# Tuning a helical minibinder against a Sphingobacterium response regulator domain

The target is a response regulatory domain-containing protein from Sphingobacterium, possibly a single domain of it, and the binder is a 71-residue miniprotein. Every structure here is computed, and the effect of each substitution is inferred from those predictions rather than measured.

Target sequence: MDTKSKCKIVYADDAMIHHVMMKAMAQSHSLDLVYCASNGRDLINYLIEHPKTLPEVCILDLHMPILNGIETAKIVRDKFPSIRIFGLTSSSDESERIEMLAGGVEQIFSKEDMSALLQQIC

Starting binder: SFEEEIAESLRQFRRYLRLPELRPDAIDFAAVLKEELRERYDDPEEIQDAYDRFMAVVREELARAAEEDAQ

Predicted complex (target, then binder):
């Protein structure tokens, strides 16, 4: 078995089925998905509570309750600058895409391209 | 509502299983799905009913893929 540490990632999305897909696909891509958050606040709280074991990558859905992907990205960028931020969303709205990138998101993938995202983030 | 959430999740799941790049992971989805349902719901009967409905979708889409390969 590979004994090297896996790349640690976290994911935020408010839909159960997206948590299922991410958990299964992260395993098949040899990624360490350490937390699936139901919204941006849940994700930020997780990061605050685990400051010595921060993930290398944070993957964000755009439309989430309480704290959306744009708002969440800005907080992650400002408070946890070592974390690379990627978007994984179904939105095709160009202004929302621009806001995500401006907020610190490195690249945005559609949900149908989840495998492509997971192949390149670590 | 519970039923509305499960119905929407089933619709999304079927759509994703039709994508060739996501289909190879279908078997792994079943194990993760059961665990996720248990984390989100408390009623064993509701969990089993939801799981059975998701597994019906898996069987349907794998059968469809097998028919396509046989042509």
């Amino acid at each position: 078995m590979d004994t090297k540490s896996k790349c640690k990632i976290v994911y935020a999305d408010d839909a159960m089925i997206h948590h299922v897909m991410m958990k299964a696909m992260a395993q098949s891509h040899s990624l360490d998905l350490v937390y699936c958050a139901s919204n941006g606040r849940d994700l930020i709280n997780y990061l605050i509570e685990h400051p010595k074991t921060l993930p290398e990558v944070c993957i964000l859905d755009l439309h989430m309750p309480i704290l959306n992907g744009i708002e969440t990205a800005k907080i992650v960028r400002d408070k946890f600058p070592s974390i690379r931020i990627f978007g994984l969303t179904s939105s095709s709205d160009e202004s929302e895409r621009i806001e995500m990138l401006a907020g610190g998101v490195e690249q945005i993938f559609s949900k149908e391209d989840m495998s492509a995202l997971l192949q390149q983030i670590c | 509502s519970f039923e509305e959430e499960i119905a929407e999740s089933l619709r999304q799941f079927r759509r994703y299983l039709r994508l060739p790049e996501l289909r190879p992971d279908a078997i792994d989805f079943a194990a993760v799905l059961k665990e996720e349902l248990r984390e989100r719901y408390d009623d064993p009967e509701e969990i089993q009913d939801a799981y059975d409905r998701f597994m019906a979708v898996v069987r349907e889409e794998l059968a469809r893929a097998a028919e396509e390969d046989a042509q």

The binder has three helices and sits against a largely hydrophobic target helix. From its first helix, Q12 and F13 touch target I17, while Y16 hydrogen bonds to target H18 and rests against target M21 and K111. R15 forms a salt bridge with target E112, and in the following loop L19 and L22 reach target E112 and M25, respectively.

The second helix lays F29, V32, L33 and L37 along a strip made of target M16, V20, M21, A24 and M25. Beside it, binder E36 and E39 form salt bridges with target K23, and binder R40 hydrogen bonds to target H19. The third helix adds F54, against target M16. Each trial is compared with the parent sequence, meaning the best design so far.

1. S9Q lengthens a small first-helix residue that only grazes target M16 and I17. The substitution is expected to hurt. Glutamine reaches target A15 and I17 and makes a backbone hydrogen bond with target H18, but binder F29 loses target A24. Fitting a longer side chain here may disturb the seating elsewhere.

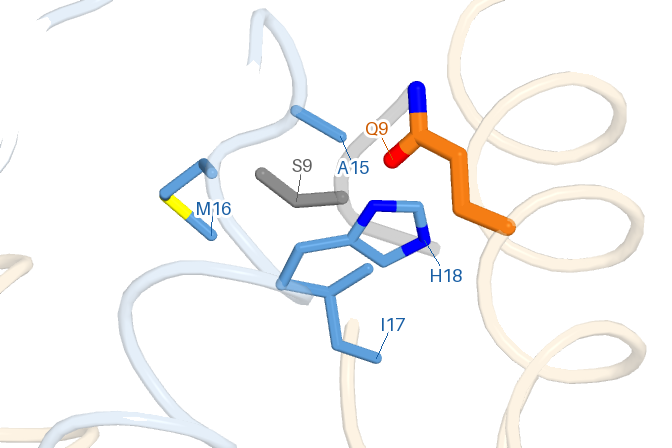
S9Q beside target A15, M16, I17 and H18, with the old binder laid onto the new pose, the old side chain gray, the new one orange and target residues blue. Here and below, any dashes link polar atoms that lie close in one sampled model; the text follows the consensus of the predictions, so the two can differ.

2. S9F/R40V puts a ring at that same position and removes the arginine that contacts target M16 and H19. The pair is expected to hurt badly. F9 meets target M16, I17 and V20, but V40 has no steady partner, binder F13 loses target I17, and binder E36 and L37 lose target M16. The ring may crowd its neighbours, though neither substitution is tested alone.

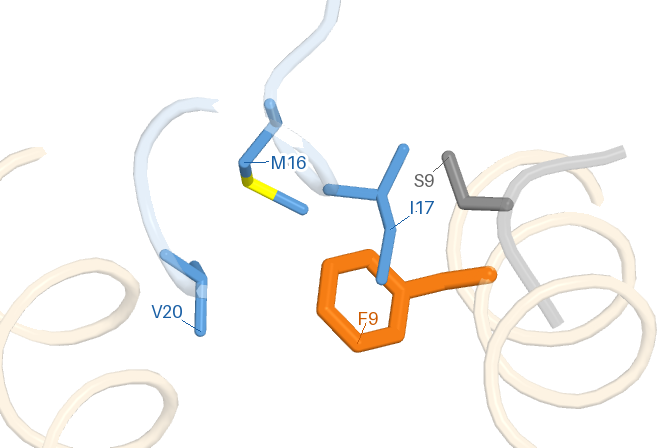
S9F with target M16, I17 and V20.

3. L37Y replaces a second-helix leucine that leans on target M16. This is expected to hurt a great deal. Tyrosine still touches the methionine, but contacts rearrange further off: binder Y16 trades target K111 for M114, and binder F29 trades target A24 for I17. The larger, more polar side chain probably fits this space poorly.

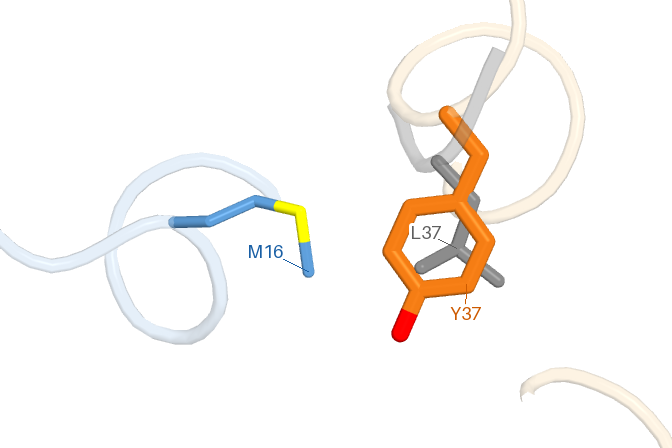
L37Y next to target M16.

4. I27Y changes a second-helix residue with no steady hold on the target. It is expected to help, and it joins the parent sequence. Tyrosine makes no steady contact either. Binder L22 gains target E112, and binder F29 moves from target M21 and A24 to V20. The benefit may be indirect, as the contacts do not explain it.

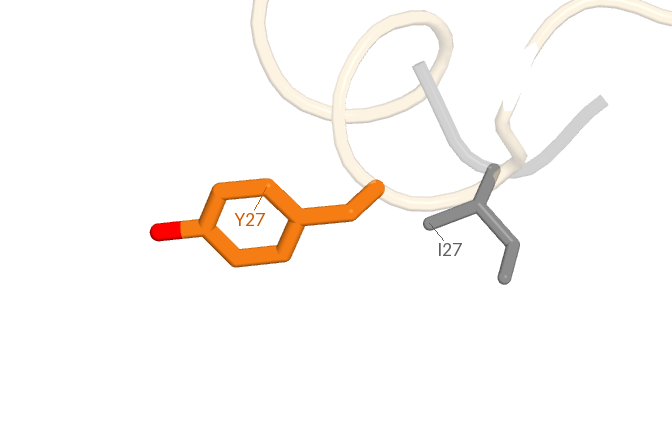
I27Y, with no target residue near enough to draw.

5. F13W/L37I enlarges the ring lying against target I17 and M21 and reshapes the leucine on target M16. Together they are expected to hurt severely. W13 keeps only target I17, while I37 stays on target M16. Both remain hydrophobic, so shape is the likely problem, at either position or both.

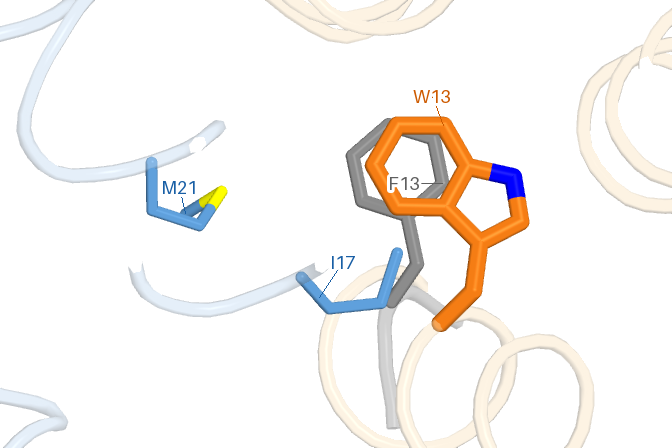
F13W with target I17 and M21.

6. Q12R adds a positive charge where glutamine rests on target I17. Little change is expected, and the parent sequence stays. Arginine keeps that contact, probably because its carbon stem can do the same job. Elsewhere, a salt bridge from binder E39 to target K23 appears with no evident net benefit.

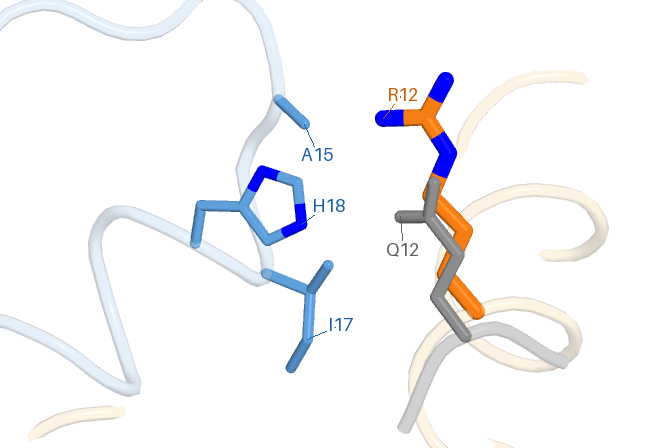
Q12R near target A15, I17 and H18.

7. F54W enlarges the third-helix ring that now touches target M16 and I17. The change is expected to hurt. Tryptophan keeps both partners, but binder Q12 loses target I17. The extra bulk may nudge the surrounding helices, although the contacts offer only a thin explanation.

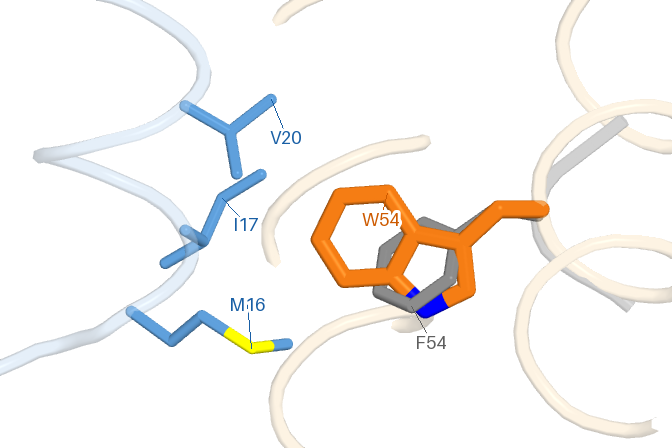
F54W with target M16, I17 and V20.

8. F13N swaps the ring on target I17 and M21 for a small polar amide. It is expected to hurt greatly. Asparagine finds no steady partner and the binder shifts, bringing its F2 onto target M16 and its L10 onto target I17. Position 13 seems to need a nonpolar side chain to keep the first helix seated.

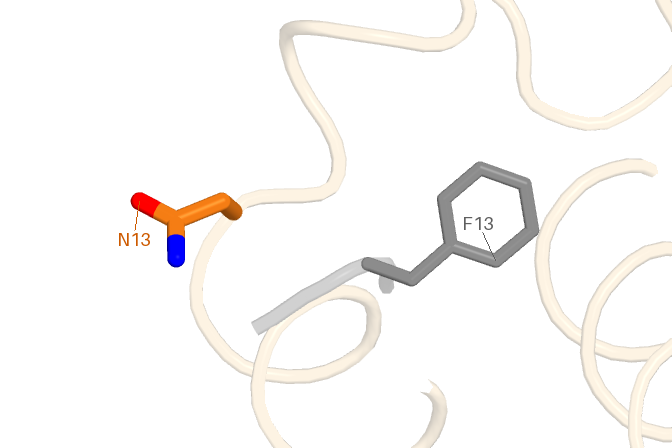
F13N, with the old binder laid onto the new pose and no target residue close enough to show.

9. D25Y replaces an aspartate early in the second helix that has no steady target contact. This one is expected to help and is carried forward with I27Y. Tyrosine lies against target M25, and binder F29 leaves target V20 for M21, A24 and M25. A ring plausibly covers this end of the hydrophobic strip better than a short, charged side chain can.

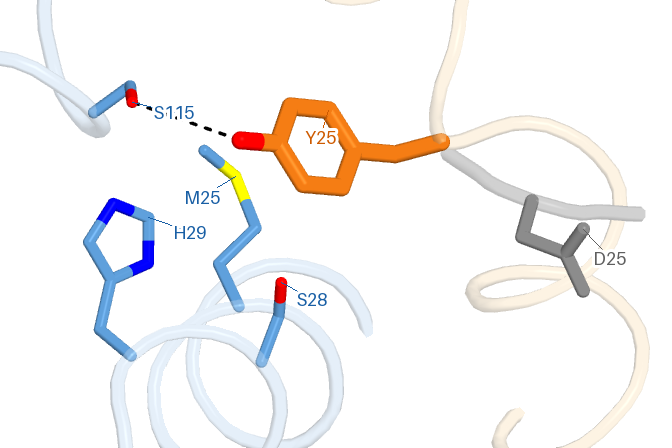
D25Y near target M25, S28, H29 and S115, with the old binder laid onto the new pose.

10. F13K/F54I changes two rings, the first on target I17 and the second on target M16 and I17. The combination is expected to hurt badly. Neither new residue holds the target, the binder slides, and its F29 and L33 lose contacts along the strip. A charge in a greasy site and a shorter reach from position 54 could both contribute.

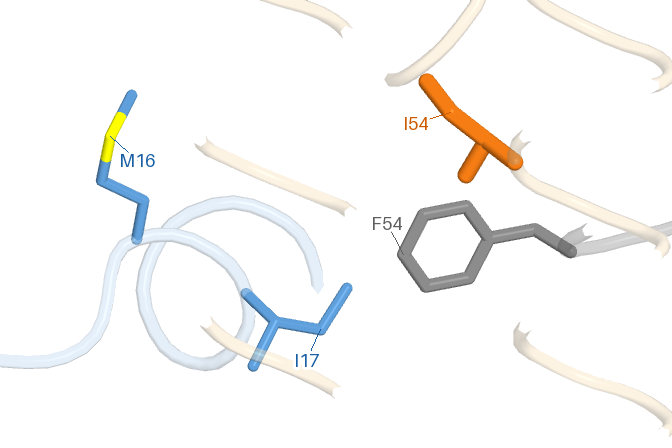
F54I with target M16 and I17.

11. F13L/L33F trades a ring for a leucine at target I17, and a leucine for a ring at target V20. The exchange is expected to help, so both enter the parent sequence. L13 only brushes target I17, while F33 spans target M16 and V20. Target M16 also gains binder E5 and loses binder F54. Hydrophobic bulk may be better distributed this way, but the credit belongs to the pair.

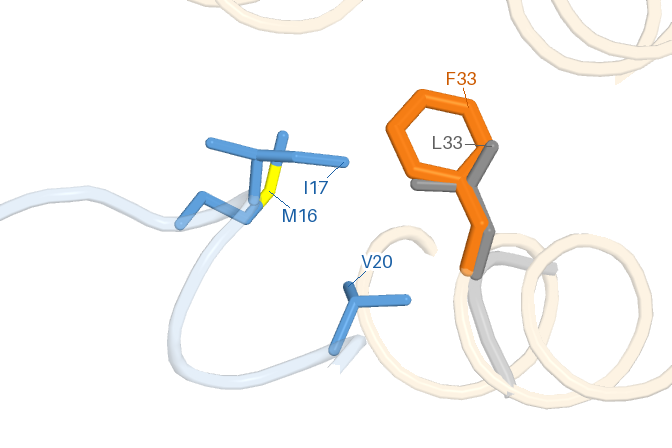
L33F with target M16, I17 and V20.

12. E36I replaces a glutamate that lies across target M16 and V20 and forms a salt bridge with target K23. It is expected to hurt sharply. The variant cannot be placed reliably on the target, so there are no new contacts to interpret and the cause stays open.

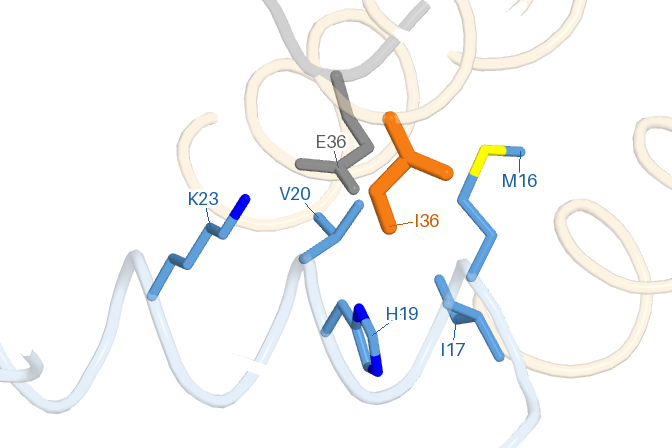
E36I laid onto the parent's pose, near target M16, H19, V20 and K23.

13. Y25F/R40K removes the hydroxyl from the ring on target M25 and S28, and shortens the positive side chain on target M16 and H19. The pair is expected to make little difference and is not kept. F25 retains both partners, while K40 keeps target M16 without the hydrogen bond to target H19. This suggests that the ring is what counts at position 25.

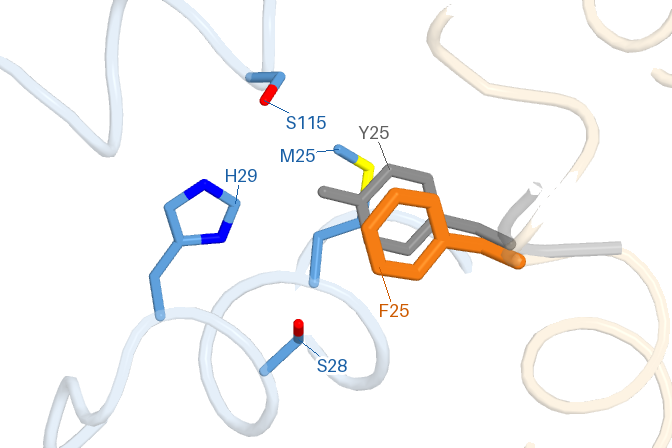
Y25F with target M25, S28, H29 and S115.

14. V32S/R40Y replaces the valine touching target V20, K23 and A24, along with the arginine on target M16 and H19. The expected effect is about neutral, leaving the parent sequence as it is. S32 touches target V20 and hydrogen bonds to its backbone, while Y40 has no steady contact. New hydrogen bonds, including binder E5 to the target M16 backbone and binder Y25 to target S115, may offset the lost packing.

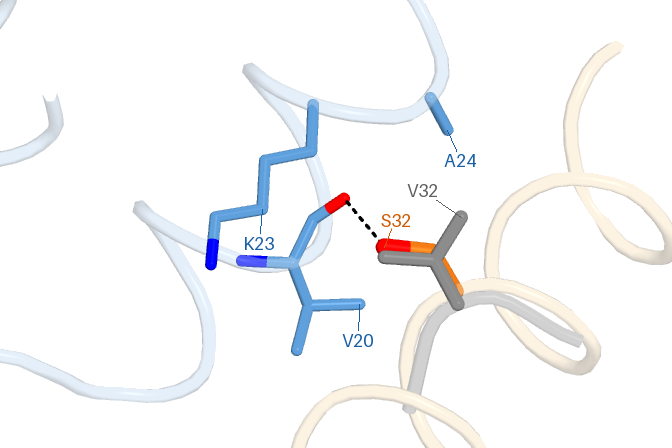
V32S with target V20, K23 and A24.

15. R40L puts an uncharged side chain in place of the arginine on target M16 and H19. It is expected neither to help nor to hurt, and R40 stays. Leucine just skims target M16 and cannot hydrogen bond to target H19, so that bond appears dispensable.

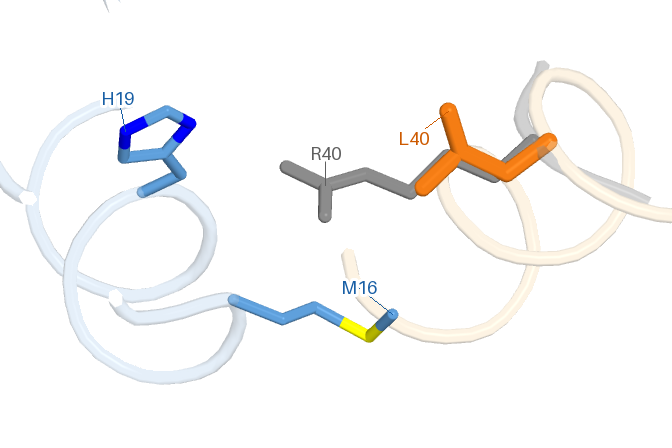
R40L beside target M16 and H19.

16. I6P/E36R puts proline at a first-helix position that grazes target M16, and reverses the charge of the glutamate on target M16, V20 and K23. These are expected to hurt heavily. The binder adopts another pose, in which neither residue has a steady target contact. Proline may distort the helix and arginine may repel target K23, but the effects cannot be separated.

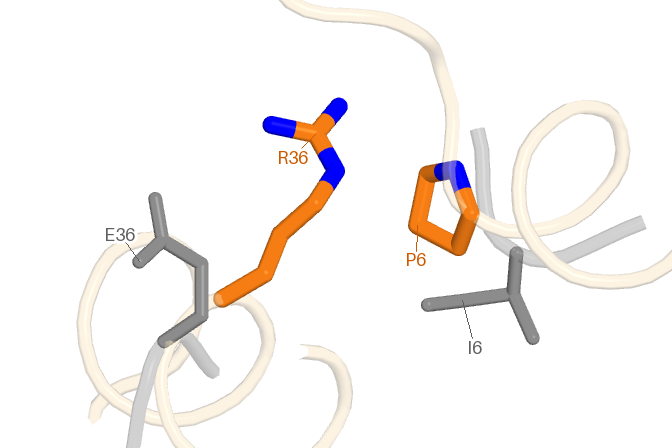
I6P and E36R, with the old binder laid onto the new pose and no target residue near enough to draw.

17. L19Y/E36K enlarges the loop leucine on target E112 and puts lysine in place of the glutamate paired with target K23. This too is expected to hurt greatly, and no dependable pose emerges. Repulsion from target K23 would fit both this result and the previous one, though the loop substitution may share the blame.

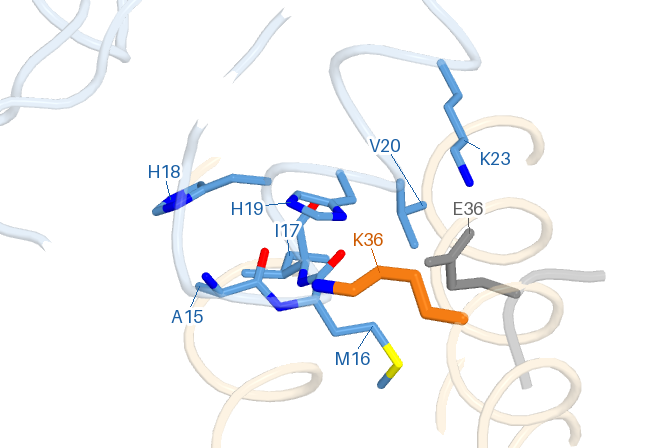
E36K laid onto the parent's pose, near target M16, H19, V20 and K23.

18. E36I/V58I again replaces the glutamate on target M16, V20 and K23, and also enlarges a third-helix valine with no steady target contact. Essentially no change is expected, and the parent sequence stands. I36 nestles against target M16, H19, V20 and K23, while I58 stays off the interface. Nonpolar contact can apparently stand in for the salt bridge. Comparison with trial 12 suggests that V58I makes this possible, perhaps through packing inside the binder, but the contacts do not show how.

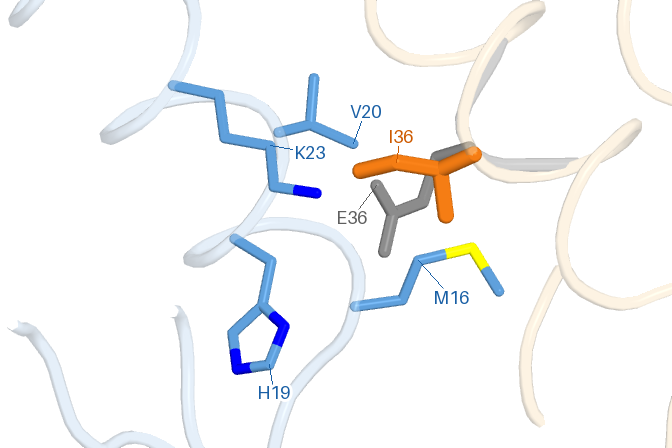
E36I with target M16, H19, V20 and K23.

The best design is the one from trial 11, carrying F13L/D25Y/I27Y/L33F. Its interface is modelled with confidence and is predicted to be far better than that of the start.

Final binder: SFEEEIAESLRQLRRYLRLPELRPYAYDFAAVFKEELRERYDDPEEIQDAYDRFMAVVREELARAAEEDAQ

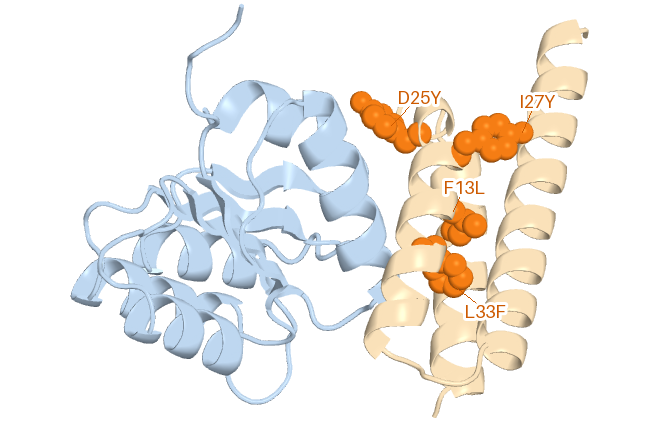
The final complex, with the target pale blue, the binder pale orange and side chains that differ from the start as orange spheres.

The predictions favor a binder that covers the target helix from M16 to M25 with closely fitted hydrophobic side chains. Binder F33 and L37 sit on target M16, F54 on target I17, and F29 on target M21, A24 and M25. An aromatic ring at binder position 25 extends the cover to target S28. Leucine at 13 is favored together with phenylalanine at 33, and tyrosine at 27 helps without a steady contact. Binder Y16 keeps its hydrogen bond to target H18, though it and F29 are never varied.

The polar edge looks more forgiving. Binder positions 12, 32 and 40 each accept some change, and position 36 favors glutamate facing target K23, with isoleucine tolerated alongside V58I. The predictions disfavor extra bulk at binder positions 9, 37 and 54 and a polar residue at 13. On the evidence of paired substitutions only, they also argue against tryptophan at 13, proline in the first helix and a positive charge at 36.